Engineer: The target is the bacterial pilus assembly protein PilM: LPMGANTIGILDIGNTMTTLSVMQNGKIIYTREQVFGGKQLTLEIQSRYGLSLEEASRAKKDRSLPDDYEIEVLDPFLDAVVQQAARSLQFFFSSSQFNEIDHILLA

The starting minibinder is: PRRIIEPANGAFAELLNAFRHGPKHGDRERARERVKELLRDYVEEFADDDGPASAEEVYEEFLRAA

Backbone model:
């Protein structure tokens, strides 16, 4: 393999935190964390469809939600996730001279 | 673990290129849409999980898989 596992981005989207880490040669060279995660999606499902927290969490994983879920709830949430990732990438490239990310892993 | 390894020419690579090489709005928007498609199923499945692995653990799994 190239030293091509040289620079690896790791995007970890958890329930409460989303973290971008960039690793090079086994060392973390950049980390950006945001208080943002799947909880926000679950809360919006609760609110829109009048579900309990447990019901919303289950319905999300079962994909047993009304037809407007993808357009009205999921898509805006995904926009927010991508926006956070893009901001973290912009900060990474602005704060370093010129680094490449060879792969991005979703955790 | 629920790892997705993006290839060098995948959706995240397009997003990275759009941000590194210029302010072309169309390129960034297209890359955003590709990343959203990649994330759709993954976020619903994994973004409810409060026990994230450390970056070091994810990196080690990637190396073993490579």
């Amino acid at each position: 393999l190239p030293m091509g596992a040289n620079t690896i981005g790791i995007l970890d989207i958890g329930n409460t935190m989303t973290t971008l880490s960039v690793m090079q040669n086994g060392k973390i060279i950049y980390t950006r964390e945001q208080v943002f995660g799947g909880k926000q999606l679950t809360l919006e499902i609760q609110s829109r469809y009048g579900l309990s927290l447990e019901e919303a969490s289950r319905a999300k994983k079962d994909r047993s939600l009304p037809d407007d879920y993808e357009i009205e709830v999921l898509d805006p949430f995904l926009d927010a996730v991508v926006q956070q990732a893009a901001r973290s990438l912009q900060f990474f490239f602005s704060s370093s001279q010129f680094n490449e990310i060879d792969h991005i892993l979703l955790a | 673990p629920r790892r997705i390894i993006e290839p060098a020419n995948g959706a995240f690579a397009e997003l990275l290129n759009a941000f590194r090489h210029g302010p072309k709005h169309g390129d960034r928007e297209r890359a955003r849409e590709r990343v959203k498609e990649l994330l759709r199923d993954y976020v619903e499945e994994f973004a409810d999980d409060d026990g994230p692995a450390s970056a070091e653990e994810v990196y080690e799994e990637f190396l073993r898989a490579a």

Where does it sit?

Analyst: It covers target strands around I8–I13 and H103–L106, hydrophobic helix residues from L74 to F93, and charged patches including K60, R63, D75 and D79. All structures and outcomes here are computed predictions about the interface, not measurements.

Engineer: I'll give substitutions in the binder, with contact partners in the target. What does I5R+L38A+S54D+A66L do? L38 rests on L106, while the others make little or no contact.

Analyst: It ranks about level with the start, which remains our template, the best design so far. Binder R5 reaches target L106 as A38 leaves it, possibly an even trade.

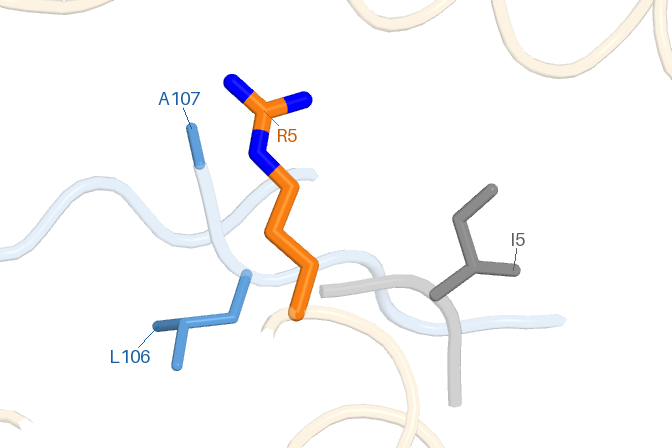
I5R near target L106 and A107, with the old side chain gray, the new one orange and target residues blue. Only one of the repeated predictions is pictured each time, with dashes for its possible hydrogen bonds; a bond that most other predictions lack is treated as absent in the text.

Engineer: And A47E+D48E+D50L? A47 touches I13 and N15, D48 pairs with K60 and K61, and D50 lies against N15.

Analyst: The ranking hardly moves. Binder E48 loses both salt bridges, but E47 picks up target K60, which may compensate.

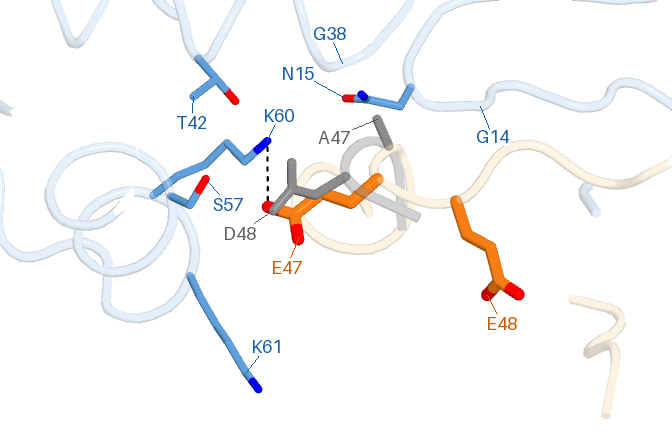
A47E and D48E near target N15, K60 and K61.

Engineer: What about D49S+S54D+A55P+Y59L? D49 makes a backbone hydrogen bond with N15, Y59 contacts I8, M23 and G26, and the others contribute little contact.

Analyst: Again, no real change. Binder S49 keeps the backbone bond, and P55 meets target S21 and I28, perhaps offsetting L59's loss of G26.

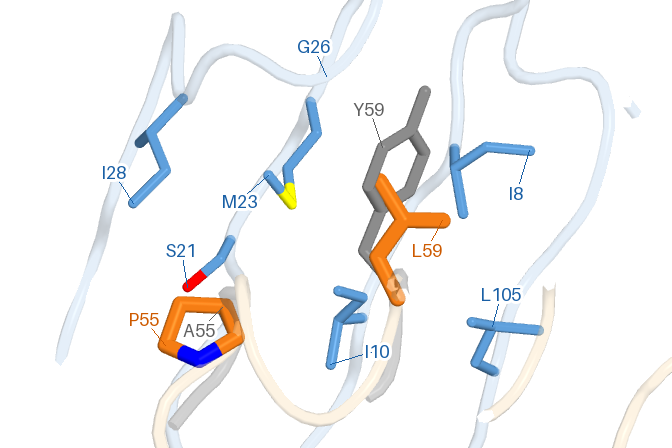
Y59L and A55P near target I8, S21, M23 and I28.

Engineer: Next is E6G+E44Q+Y59Q. E6 grazes I104, E44 pairs with R63 and hydrogen-bonds to Y69, and Y59 covers I8 and M23.

Analyst: This ties with the template. Binder Q44 hydrogen-bonds to target R63 and Y69, so its charge seems dispensable. Q59 trades hydrophobic contact for a bond to the target's I28 backbone.

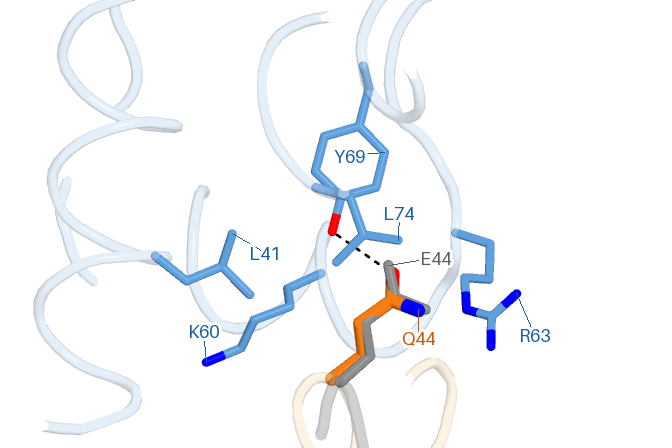
E44Q among target K60, R63, Y69 and L74.

Engineer: How does K36Y+R40K+E44D fare? K36 forms salt bridges with D75 and D79, R40 with E70, and E44 with R63.

Analyst: It ranks worse. Binder K40 keeps its bridge, but Y36 has no charge for the target aspartates, and D44 seems too short to reach its partners.

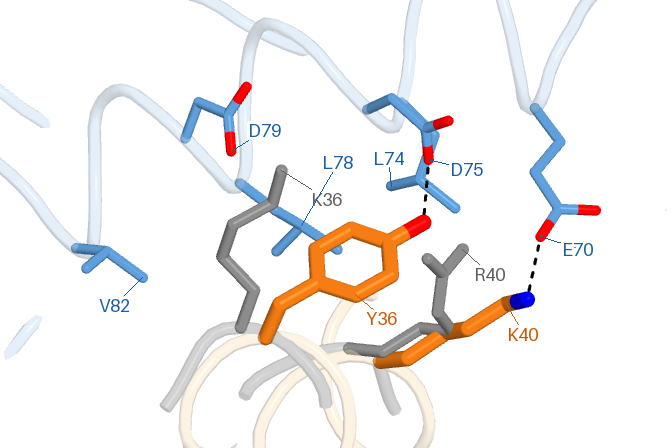
K36Y and R40K near target E70, D75 and D79.

Engineer: Then L16K+V43P+A55L? L16 lies against L89, F93 and I104, V43 touches F77, and A55 skims I28 and its neighbors.

Analyst: Binding is predicted to be weaker, although binder L55 gains contacts. K16 brings charge to a hydrophobic patch, while P43 leaves target F77 and may distort its own helix.

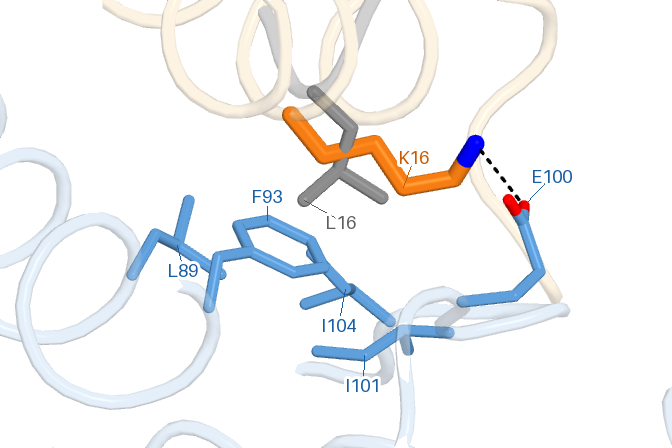
L16K near target L89, F93 and I104.

Engineer: Consider E6G+F19L+E44Q+A53W. F19 touches A86 and Q90, E44 bonds to R63 and Y69, and E6 and A53 only brush the target.

Analyst: This ranks better and becomes the template. Binder L19 adds target L89, Q44 holds Y69, and the unchanged N9 gains a bond to the target's I104 backbone. No substitution is isolated, so none can take the credit.

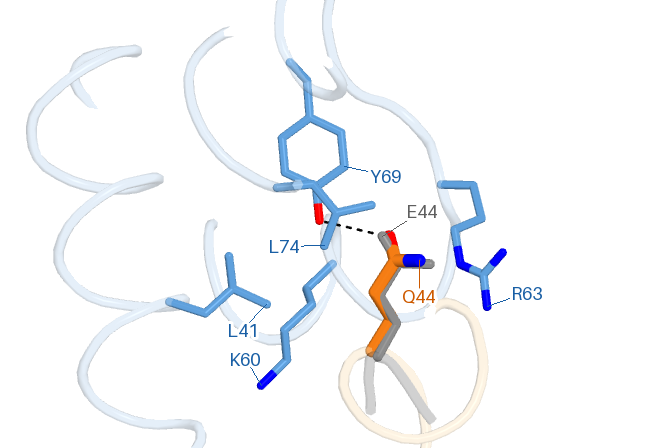
E44Q beside target K60, R63, Y69 and L74.

Engineer: What follows from P7S+N9T+A13K? P7 skims H103–L105, N9 hydrogen-bonds to H103 and the I104 backbone, and A13 has no lasting partner.

Analyst: The design is predicted to bind far more tightly, and all three carry forward. Binder T9 adds a backbone-to-backbone bond with target I104, and K13 bonds to the target's I101 backbone. Together they plausibly secure the binder along this strand edge.

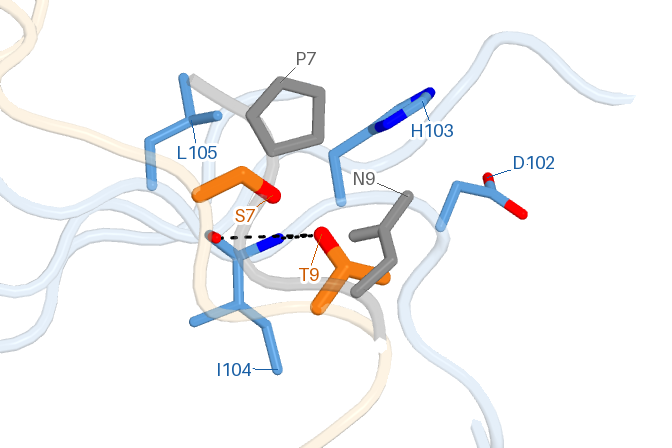
N9T and P7S near target H103, I104 and L105.

Engineer: And R3W+K36V+Y42M+D49H? K36 pairs with D75 and D79, Y42 bonds to the backbones of I13 and A107, and R3 and D49 make glancing contacts.

Analyst: That ranks worse, despite new bonds from binder H49. V36 loses both salt bridges, and M42 keeps the hydrophobic contacts but lacks a hydroxyl for hydrogen bonding. Either loss could matter.

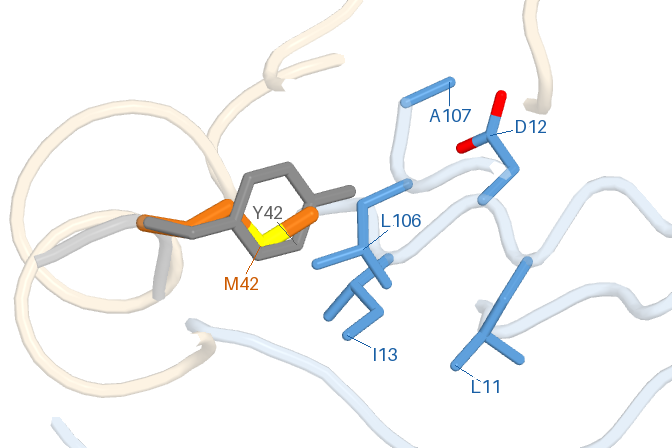
Y42M near target I13, L106 and A107.

Engineer: What of A8M+L15P+D50T+E56P? A8 shares a backbone bond with I104, L15 grazes V82 and A86, D50 hydrogen-bonds to N15 and T16, and E56 touches I28.

Analyst: Predicted binding is much weaker. Binder positions 5 and 8 lose their backbone bonds to the target strand, and T50 loses its loop bonds. Both prolines fall in helices, which they may also strain.

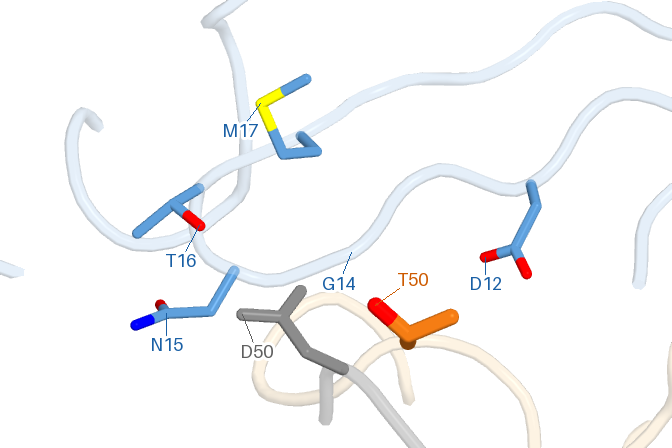
D50T near target G14, N15 and T16.

Engineer: Now I5K+E45L+D49S. I5 contacts A107 and shares a backbone bond with L106, E45 pairs with R63, and D49 brushes G14 and N15.

Analyst: It ranks better, giving a new template. Binder K5 keeps the backbone bond and S49 gains one with target N15, while L45 gives up its salt bridge. The contacts don't fully explain the gain, and D49S appeared earlier in a level trial.

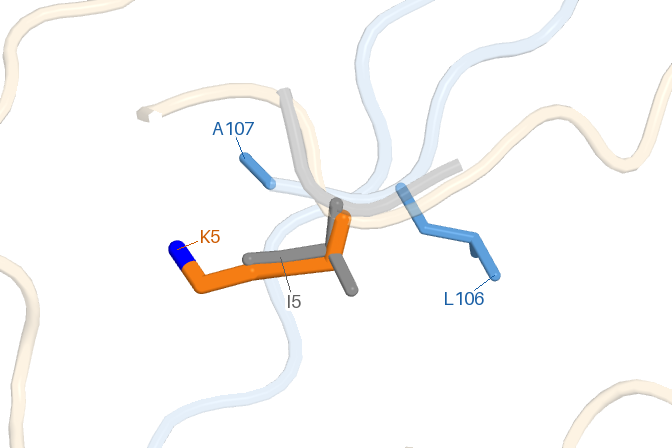
I5K beside target L106 and A107.

Engineer: How about A8L+Q44I+A47N? A8 contacts I104 and L106, Q44 nestles among K60, R63, Y69 and L74, and A47 touches I13.

Analyst: The result ranks worse. Binder L8 keeps its backbone bond and N47 adds polar contacts, but I44 loses the bond to target Y69 and most of its packing. A branched, nonpolar side chain probably suits that spot poorly.

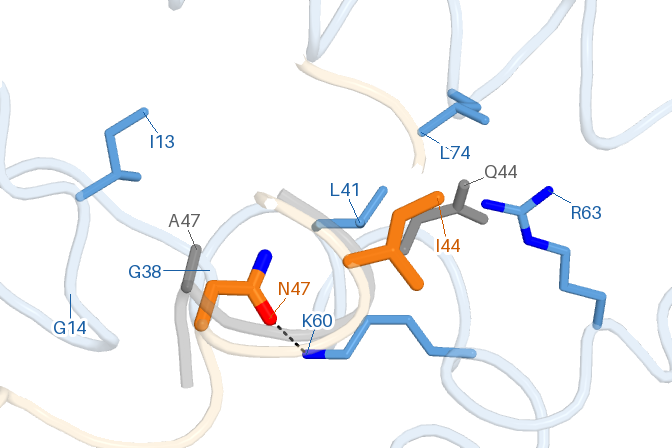
Q44I and A47N near target I13, G38, K60 and R63.

Engineer: And K13Y+D41E+Y59M? K13 bonds to the I101 backbone, D41 pairs with R63, and Y59 touches I8 and M23 and bonds to G26.

Analyst: It is predicted to bind more weakly, though binder Y13 keeps its bond and adds packing. E41 loses target R63, and M59 loses G26. The salt bridge may matter more, since earlier level trials tolerated losing G26.

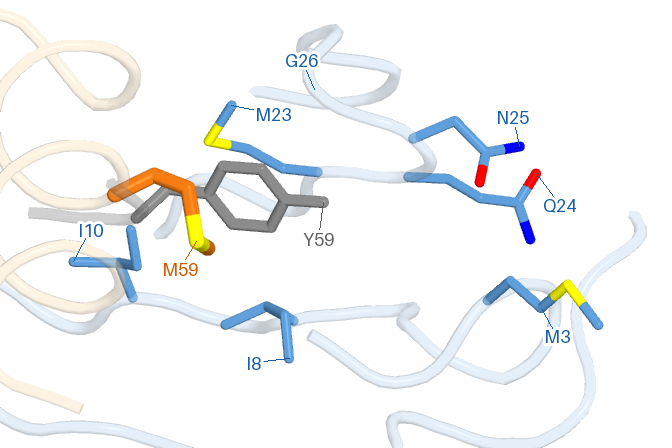
Y59M near target I8, M23 and G26.

Engineer: Take L16Y+Q44K+D50Q+L63A. L16 touches L89 and F93, Q44 bonds to Y69, D50 bonds along N15–M17, and L63 has no regular partner.

Analyst: This ranks far worse. Binder Y16 leaves target L89, and Q50 loses the whole loop network. K44 loses Y69 and is probably repelled by target K60 and R63.

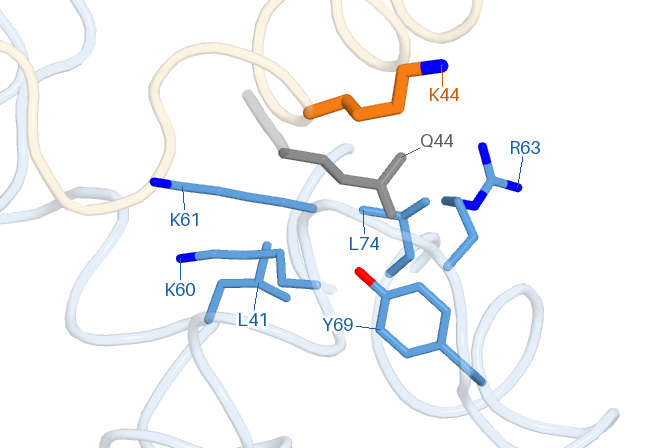
Q44K near target K60, R63 and Y69.

Engineer: What happens with K5Q+A8L+K36R? K5 and A8 share backbone bonds with L106 and I104, and K36 pairs with D75 and D79.

Analyst: Weaker binding is predicted. Both backbone bonds survive, but binder R36 pairs only with target D79, so charge alone may not suffice. A8L also recurs from another weaker design, leaving the cause uncertain.

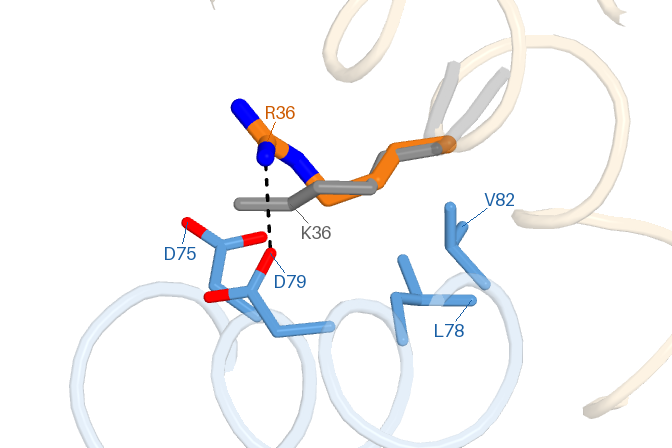
K36R near target D75, L78 and D79.

Engineer: And I4L+K5Y+A55S? I4 skims L105 and L106, K5 bonds to the L106 backbone, and A55 rests on I28.

Analyst: It ranks worse. Binder L4 and Y5 add packing, and S55 hydrogen-bonds to target S21, so the contacts offer no explanation.

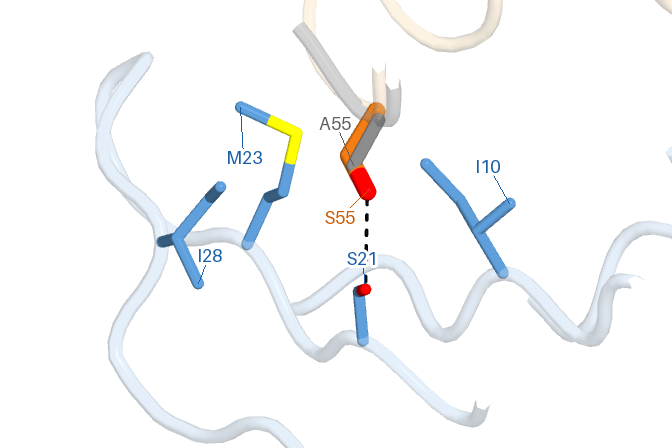
A55S near target S21, M23 and I28.

Engineer: What about V35F+S49Y+Y59F+L63V? V35 touches V82, S49 and Y59 bond to the backbones of N15 and G26, and L63 makes no stable contact.

Analyst: The prediction is weaker binding. Binder F35 still meets target V82, but Y49 and F59 lose their hydrogen bonds, as does the unchanged K13. Those losses may add up.

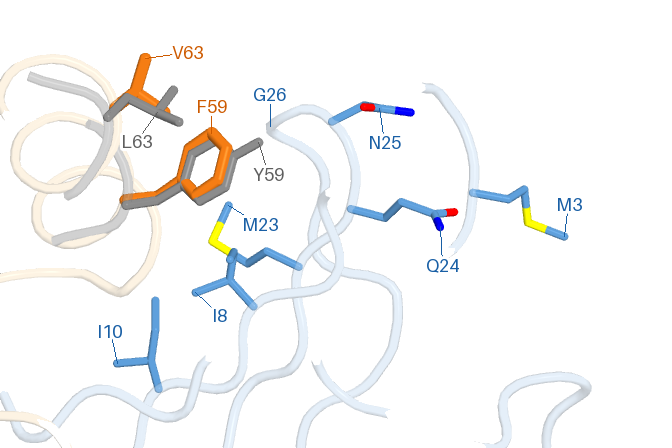
Y59F and L63V near target I8, M23 and G26.

Engineer: Which design comes out best?

Analyst: The one carrying I5K+E6G+P7S+N9T+A13K+F19L+E44Q+E45L+D49S+A53W. It ranks far better than the start, with a confidently predicted interface: PRRIKGSATGAFKELLNALRHGPKHGDRERARERVKELLRDYVQLFADSDGPWSAEEVYEEFLRAA

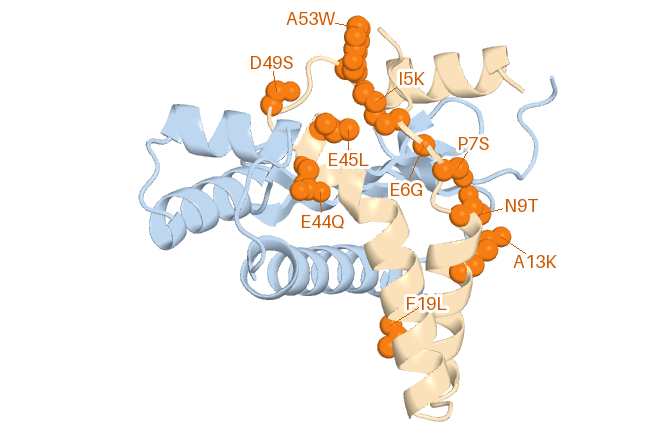
The final complex, with the target pale blue, the binder pale orange and side chains that differ from the start as orange spheres.

Engineer: So what does this target want?

Analyst: With the caution that substitutions came in groups, the predictions favor backbone pairing between binder positions 5–9 and target I104–L106, with small A8 and T9, and K13 reaching target I101. Hydrophobic binder residues F12, L16 and V43 cover target L11, L89, F93 and F77, while Y59 and F62 cover target I8.

Among polar contacts, they favor binder K36 between target D75 and D79, D41 against target R63, and glutamine or glutamate at 44 reaching target Y69. Binder Y42, S49 and D50 supply hydrogen bonds along target I13–M17.

They disfavor prolines within the first two binder helices, bulk at 8, lysine or tyrosine at 16, and short, nonpolar or positive side chains at 44. Once binder D50 bonds to the target loop, it is best left alone.